How does a binder grip a helical surface whose middle offers little more than methyl groups and whose rim is charged? On the PduO protein from Pseudomonadota, the site is a patch of alanines and valines bordered by acidic and basic side chains. A 76-residue minibinder meets it mainly with three strands.

Target: MPQPVDTLTLEDARVLLAAAEAKAEVLGTPYNIAVVDSGGNLLLFARMDGAWLGSIDIAIHKAFTARAFDMPTDELAKMAQPGKPLFGIQDTNHDRIVVFGGGAPVKAGETVLGAIGASGGTVQQDIEVVEAALRAFEDA

Starting binder: DYVRLRDVVFDAEEVARLKLLVRRAGPRLVIVIDRTNPEGEEETLIFVEPSDGSGNSPADRSVARLRELRAAAEAR

Backbone model:
């Protein structure tokens, strides 16, 4: 029997994006923010005015990476360092794998519904933007 | 005077020092507050509340009250 798959809706993505944008404004740094559905497909994207051109691709691929491996991208990064078992993973998936923080799965319980990626500040700031969005989704 | 959002209470002094960002996401209002909590720690509070766009939802009224307290503090 085929198994049903739960996924983020556009309305879910709007909540995630609104919270991420608000946190980015609190931090004072413009961001690129991307939300992908359960298939890893782009569902919603925003570039805040002044956000880096190069971070457009990065934000989208942080979201893809987090869904593709069902973990935060900073967690994947730990396994992808030289000498670690997944070193070289970024040479897969047509250069869409990002091995630094700022991407995370969006979950309901144990079910992964999609993911969010943010890029614009330091890696720690990118993580904070994503975490704010996750908290908003959980509060909704 | 104070405002309550869920279990969190803000008085006029806190409102004068916090950062408040409010965004609508369809039938939801996303309220993001950056503050120093009573323990002295920096924190970000996030509330996602129903809002029908009428301006009369409980969340809309809480936001309006926060802005009133901020305006009163600035007038001092």
């Amino acid at each position: 029997m085929p198994q049903p798959v739960d996924t983020l809706t556009l309305e879910d993505a709007r909540v995630l994006l609104a919270a991420a944008e608000a946190k980015a404004e609190v931090l004072g740094t413009p961001y690129n923010i991307a939300v992908v559905d359960s298939g890893g497909n782009l569902l919603l994207f925003a570039r805040m005015d002044g956000a880096w051109l190069g971070s457009i691709d990065i934000a989208i691929h942080k979201a893809f990476t987090a869904r593709a491996f069902d973990m935060p991208t900073d967690e994947l990064a730990k396994m992808a360092q030289p000498g670690k078992p997944l070193f070289g993973i970024q040479d897969t998936n047509h250069d869409r794998i990002v091995v630094f923080g700022g991407g995370a799965p969006v979950k309901a319980g144990e079910t992964v519904l999609g993911a969010i990626g943010a890029s614009g500040g330091t890696v720690q700031q990118d993580i904070e933007v994503v975490e704010a969005a996750l908290r908003a989704f959980e509060d909704a | 005077d104070y405002v309550r959002l869920r279990d969190v209470v803000f008085d006029a002094e806190e409102v004068a020092r916090l950062k408040l960002l409010v965004r609508r996401a369809g039938p939801r209002l996303v309220i993001v507050i950056d503050r120093t909590n009573p323990e002295g720690e920096e924190e970000t509070l996030i509330f996602v509340e129903p809002s029908d766009g009428s301006g009369n939802s409980p969340a809309d009224r809480s936001v309006a009250r926060l802005r009133e307290l901020r305006a009163a503090a600035e007038a001092r």

All structures and outcomes here are computed, so they are plausible predictions that no measurement has verified. Each candidate is compared with the reference, the best design up to that point. Residues belong to the binder unless marked as the target's.

What comes of phenylalanine in place of Leu20?

Prediction: A gain, making this the reference. Leu20, on strand 3, has no lasting contact, whereas the larger ring grazes target Val26. That nonpolar touch may help, though it is a thin explanation.

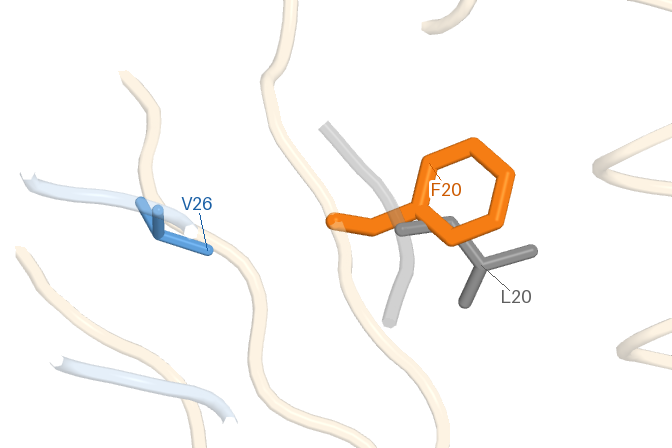
Phenylalanine (orange) in place of Leu20 (gray), with target Val26 (blue). Each close-up shows one of several predicted models, with close polar atoms joined by dashes; the text goes by what most predictions agree on, which may be fewer bonds.

How does isoleucine in place of Asp34 fare?

Prediction: It brings a loss. Both side chains rest against target Val26 from strand 4, but only aspartate forms a salt bridge with target Lys23. The charge pair seems worth more than extra hydrocarbon.

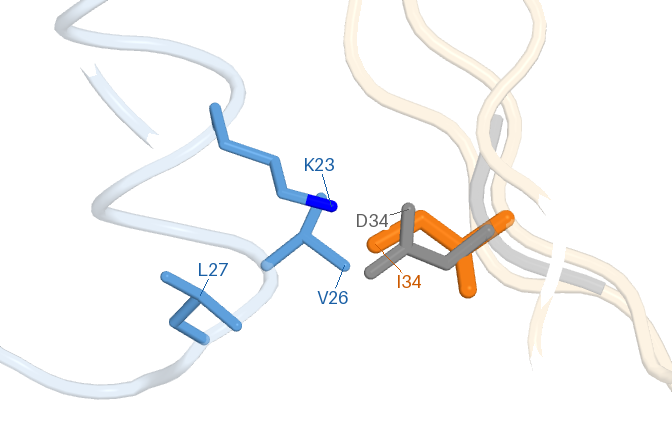
Isoleucine in place of Asp34, with target Lys23, Val26 and Leu27.

What about aspartate in place of both Val30 and Val48?

Prediction: A large loss follows, with no reliable placement of the binder. Val30, on strand 4, covers target Ala18 and Ala19; Val48, on strand 5, meets target Ala136, Asp139 and Ala140. Burying carboxylates against alanines, one beside another acid, is probably costly.

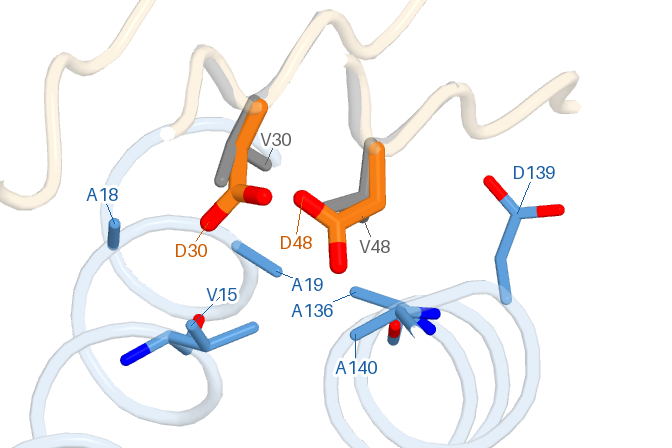
Aspartates in place of Val30 and Val48, overlaid on the reference pose, with target Ala18, Ala19, Ala136 and Asp139.

What happens with methionine in place of Leu21 and tryptophan in place of both Ala25 and Ile46?

Prediction: The loss is large, and the docking becomes uncertain. In the reference, Leu21 lies against target Ala22, Glu25 and Val26, Ala25 against target Arg14 and Val15, and Ile46 against target Ala132, Arg135 and Ala136. Two bulky indoles may hold the strands away from the helices.

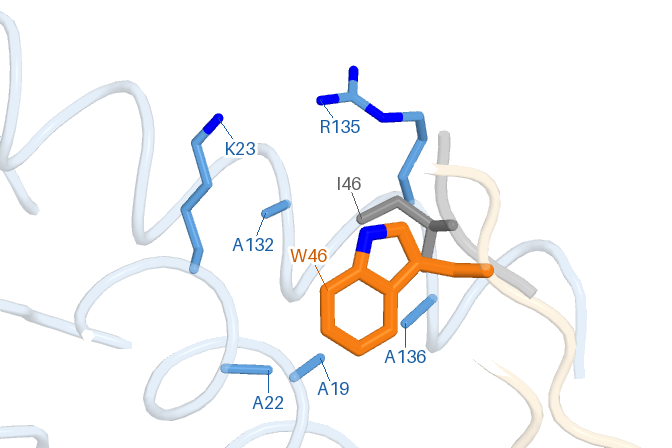
Tryptophan in place of Ile46, with target Ala132, Arg135 and Ala136.

What does asparagine in place of Pro27 do?

Prediction: It causes a loss. This loop position now only skims target Glu11, and both Arg6 and Val48 lose hold of target Asp139. Proline's rigidity may help align distant parts of the interface.

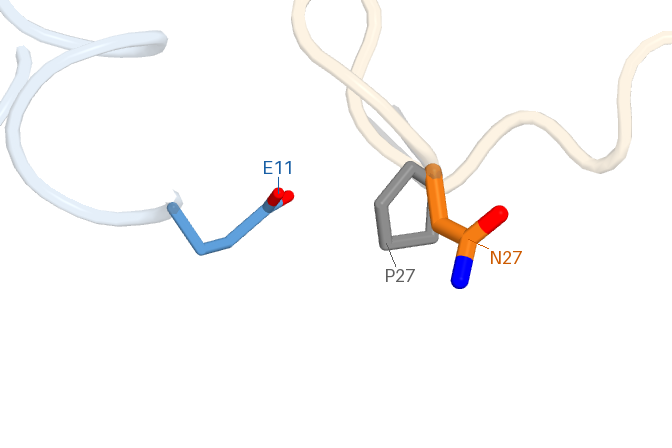
Asparagine in place of Pro27, with target Glu11.

How about methionine in place of Lys19, tyrosine in place of Leu21 and serine in place of Ala25?

Prediction: These strand 3 mutations add up to a loss. Contact with target Val26 fades at position 19 and disappears at 21. Ser25 hydrogen-bonds to the backbone of target Val15 but leaves target Arg14. The surrendered packing may outweigh the new bond.

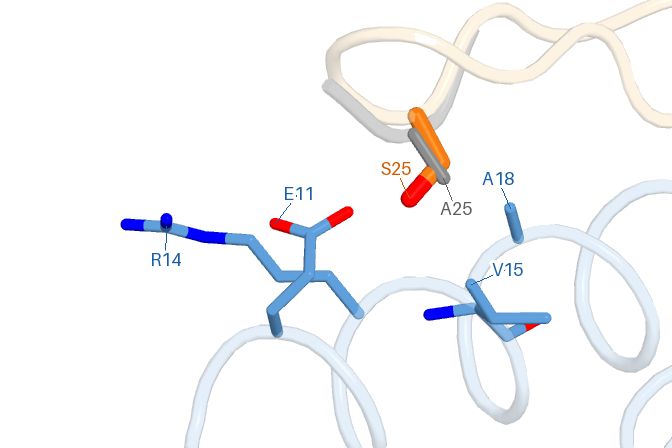
Serine in place of Ala25, with target Arg14 and Val15.

What follows from tyrosine in place of both Phe20 and Val32, with isoleucine in place of Leu21?

Prediction: A large gain, and all three mutations enter the reference. On strand 4, Tyr32 keeps valine's contacts with target Ala22 and Lys23, reaches target Val26 and hydrogen-bonds to that lysine. Meanwhile, Asp34 and Thr44 release the lysine, and positions 20, 21 and 34 leave target Val26. Arg23 adds packing against target Glu21. No single mutation can be credited for this rearrangement.

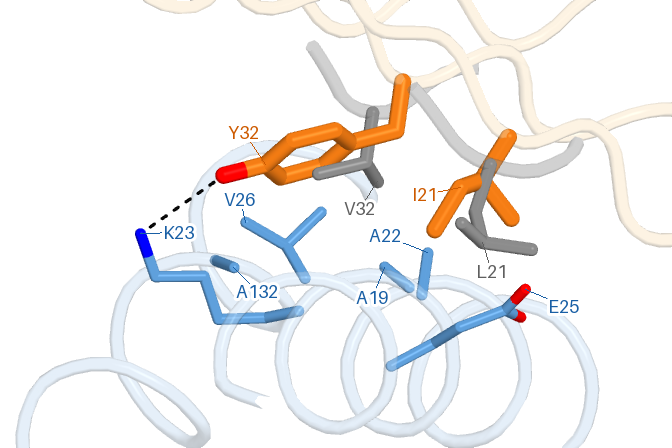
Tyrosine in place of Val32 and isoleucine in place of Leu21, with target Ala22, Lys23, Glu25 and Val26.

What of leucine in place of Ile21, methionine in place of Arg24 and phenylalanine in place of Ile46?

Prediction: The result is a large loss, without a dependable pose. Leucine has already been tolerated at 21, and Arg24 only brushes target Ala18. Suspicion therefore falls on Phe46, whose ring may not fit isoleucine's seat against the helix.

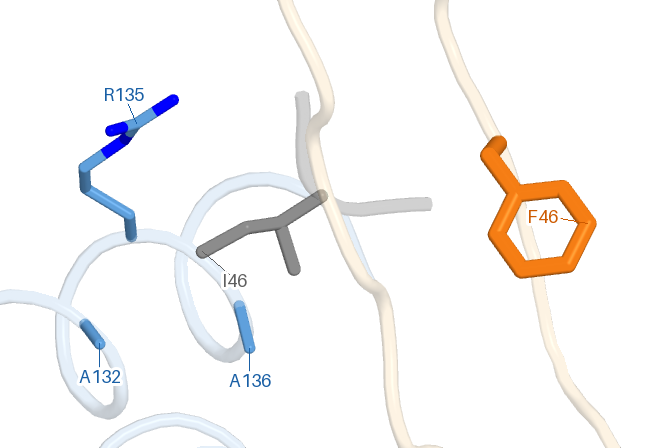
Phenylalanine in place of Ile46, overlaid on the reference pose, with target Ala132, Arg135 and Ala136.

How do glutamate in place of Arg6, arginine in place of Val30 and isoleucine in place of Phe47 perform?

Prediction: They produce a large loss and an unsettled complex. Glu6 would face target Asp139 with a like charge instead of a salt bridge, and Arg30 would crowd a nonpolar patch. Either could be responsible, while Phe47 has little contact to lose.

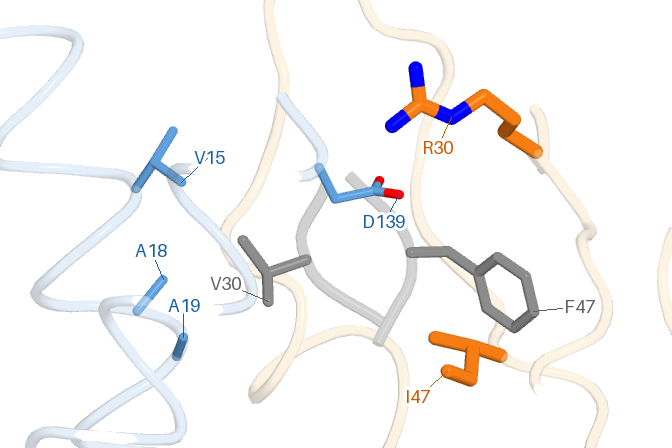
Arginine in place of Val30 and isoleucine in place of Phe47, overlaid on the reference pose, with target Val15, Ala18, Ala19 and Asp139.

What results from aspartate in place of Glu14 and valine in place of both Arg23 and Tyr32?

Prediction: A large loss. Val23, on strand 3, still touches target Ala18 and Ala22 but cannot make arginine's salt bridges to target Glu21 and Glu25. Val32 gives up the hydrogen bond to target Lys23, although Asp34 and Thr44 reclaim that lysine. Position 14, in helix 1, stays off the target, leaving the missing bridges as the likeliest cause.

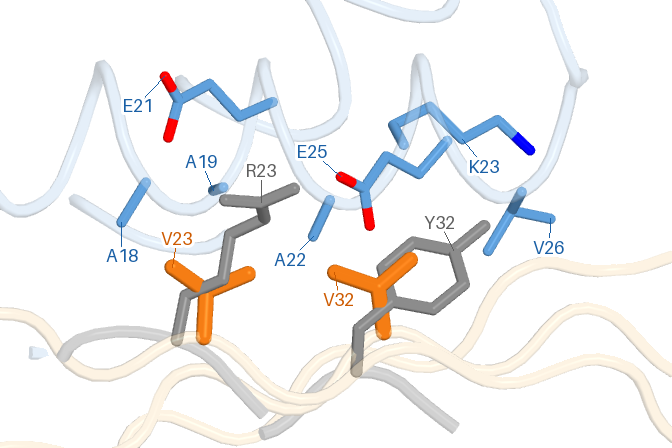
Valines in place of Arg23 and Tyr32, with target Glu21, Ala22, Lys23 and Glu25.

And glycine in place of Arg23, proline in place of Arg28 and methionine in place of Val48?

Prediction: This candidate suffers a large loss and cannot be placed with confidence. Glycine removes the side chain that bridges two glutamates. Proline may distort strand 4 where Arg28 meets target Glu11 and Val15, and methionine may be too long for valine's niche.

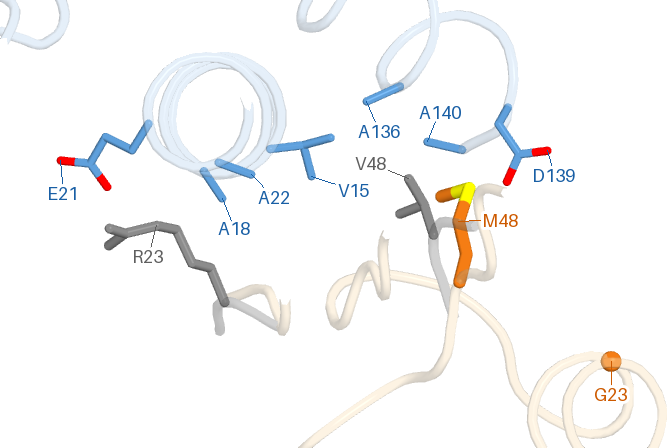
Glycine in place of Arg23 and methionine in place of Val48, overlaid on the reference pose, with target Ala18, Glu21, Ala136 and Asp139.

What is the effect of tyrosine in place of Ile21, lysine in place of Arg23 and aspartate in place of Arg28?

Prediction: The loss is large, with the binder's position unresolved. Lysine keeps the charge but lacks arginine's forked hydrogen-bonding group. Asp28 would bring an acid near target Glu11, and Tyr21 adds bulk over target Ala22. Their contributions cannot be separated.

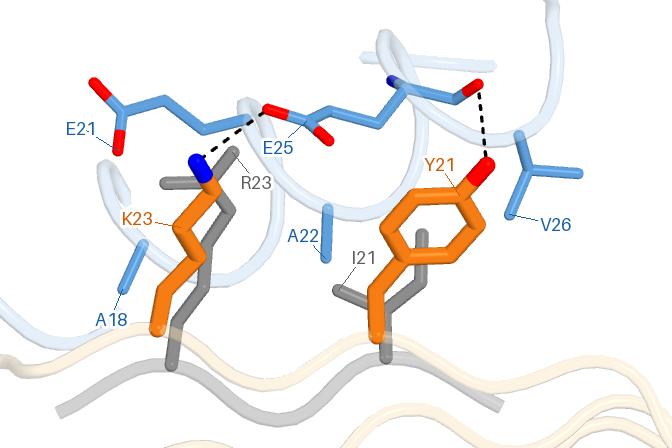
Lysine in place of Arg23 and tyrosine in place of Ile21, with target Glu21, Ala22 and Glu25.

What does histidine in place of both Arg6 and Arg23 bring?

Prediction: It gives a large loss. His23 retains the packing and hydrogen-bonds to target Glu25 and the backbone of target Ala18, but the salt bridges vanish. His6 lets go of target Asp139, as does the backbone of Val48. Mostly neutral histidine appears a poor substitute for positive charge here.

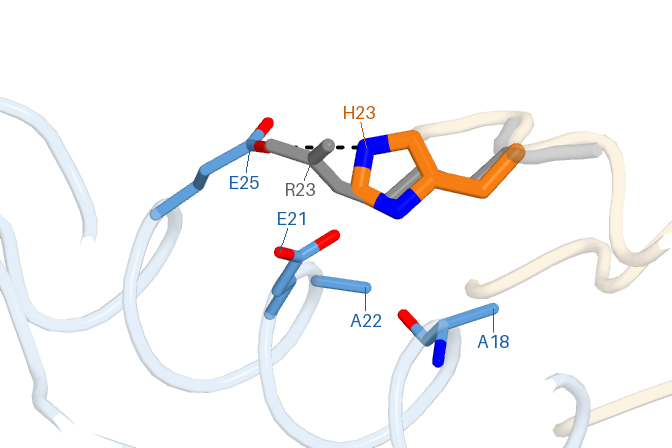
Histidine in place of Arg23, with target Ala18, Glu21 and Glu25.

How does the binder respond to glutamate in place of Tyr32 and isoleucine in place of Val48?

Prediction: With a large loss and no trustworthy docking. Glutamate might pair with target Lys23, but would put charge where the ring covers target Ala22 and Val26. Isoleucine's extra carbon might disturb the backbone hydrogen bond from position 48 to target Asp139.

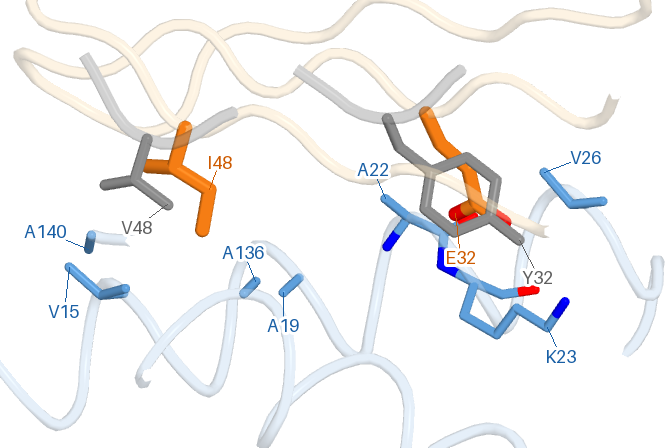
Glutamate in place of Tyr32 and isoleucine in place of Val48, with target Ala22, Lys23, Val26 and Ala136.

What about asparagine in place of Ile21 and tyrosine in place of Arg23?

Prediction: A large loss results, and the pose is in doubt. Asparagine would set a polar amide over target Ala22, while tyrosine offers target Glu21 and Glu25 no countercharge. Both may contribute.

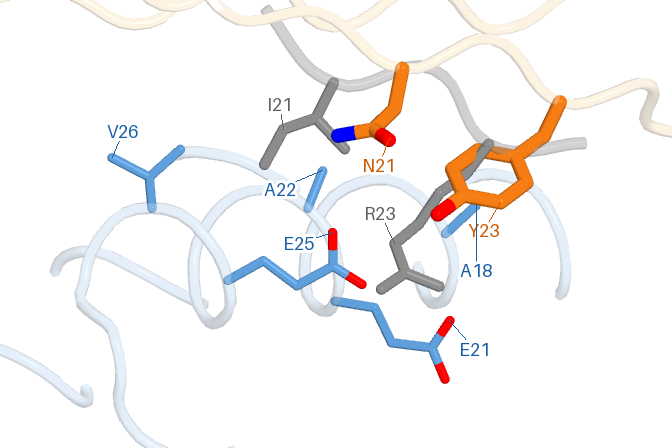
Asparagine in place of Ile21 and tyrosine in place of Arg23, with target Glu21, Ala22 and Glu25.

What comes of alanine in place of Ile21 and valine in place of Tyr32?

Prediction: The pair yields a gain and is kept. Ala21 still reaches target Ala22 and Glu25. Val32 drops tyrosine's hydrogen bond to target Lys23 and its contact with target Val26, but Asp34 takes up both partners. Arg28 gains a salt bridge with target Glu11, while Val48 leaves target Val15. Smaller side chains may let the strands settle more favorably, though neither mutation is isolated.

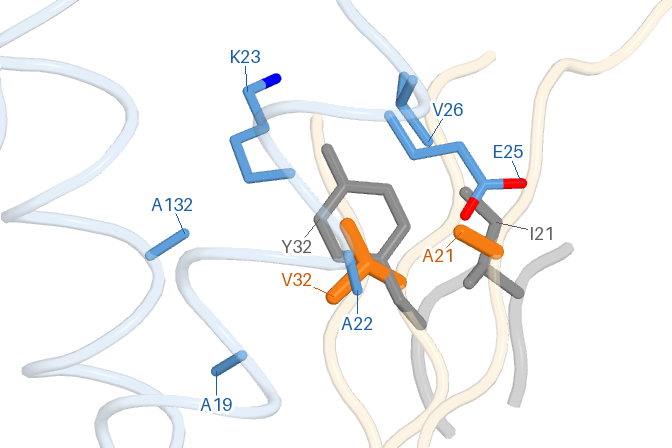
Alanine in place of Ile21 and valine in place of Tyr32, with target Ala22, Lys23, Glu25 and Val26.

This candidate is the best overall, a large predicted gain over the start with a confidently modelled interface. Its only net mutations are tyrosine in place of Leu20 and alanine in place of Leu21, whose own contacts do not readily explain the gain.

Final binder: DYVRLRDVVFDAEEVARLKYAVRRAGPRLVIVIDRTNPEGEEETLIFVEPSDGSGNSPADRSVARLRELRAAAEAR

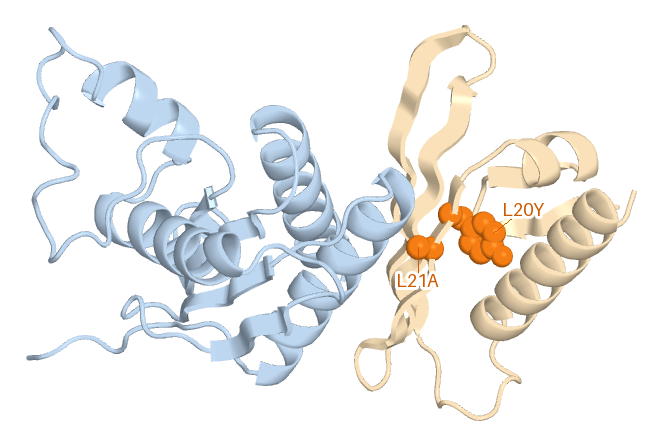
The final complex, with the target pale blue, the binder pale orange, and binder Tyr20 and Ala21 as orange spheres.

What does this target want from a binder?

The predictions favor compact nonpolar side chains over the alanine-rich helices: Ala25, Val30, Ile46 and Val48, with alanine at 21 and valine at 32, or isoleucine and tyrosine there as the next best pairing. Thr44 and Val48 add backbone hydrogen bonds to target Arg135 and Asp139. An aromatic residue is favored at 20, and proline at 27.

Around the rim, they favor complementary charges: Arg23 for target Glu21 and Glu25, Arg6 for target Asp139, Arg28 for target Glu11, and Asp34 for target Lys23. Although most evidence comes from combined mutations, the predictions argue against charges at 30 or 48, large rings at 25 or 46, and replacing Arg23.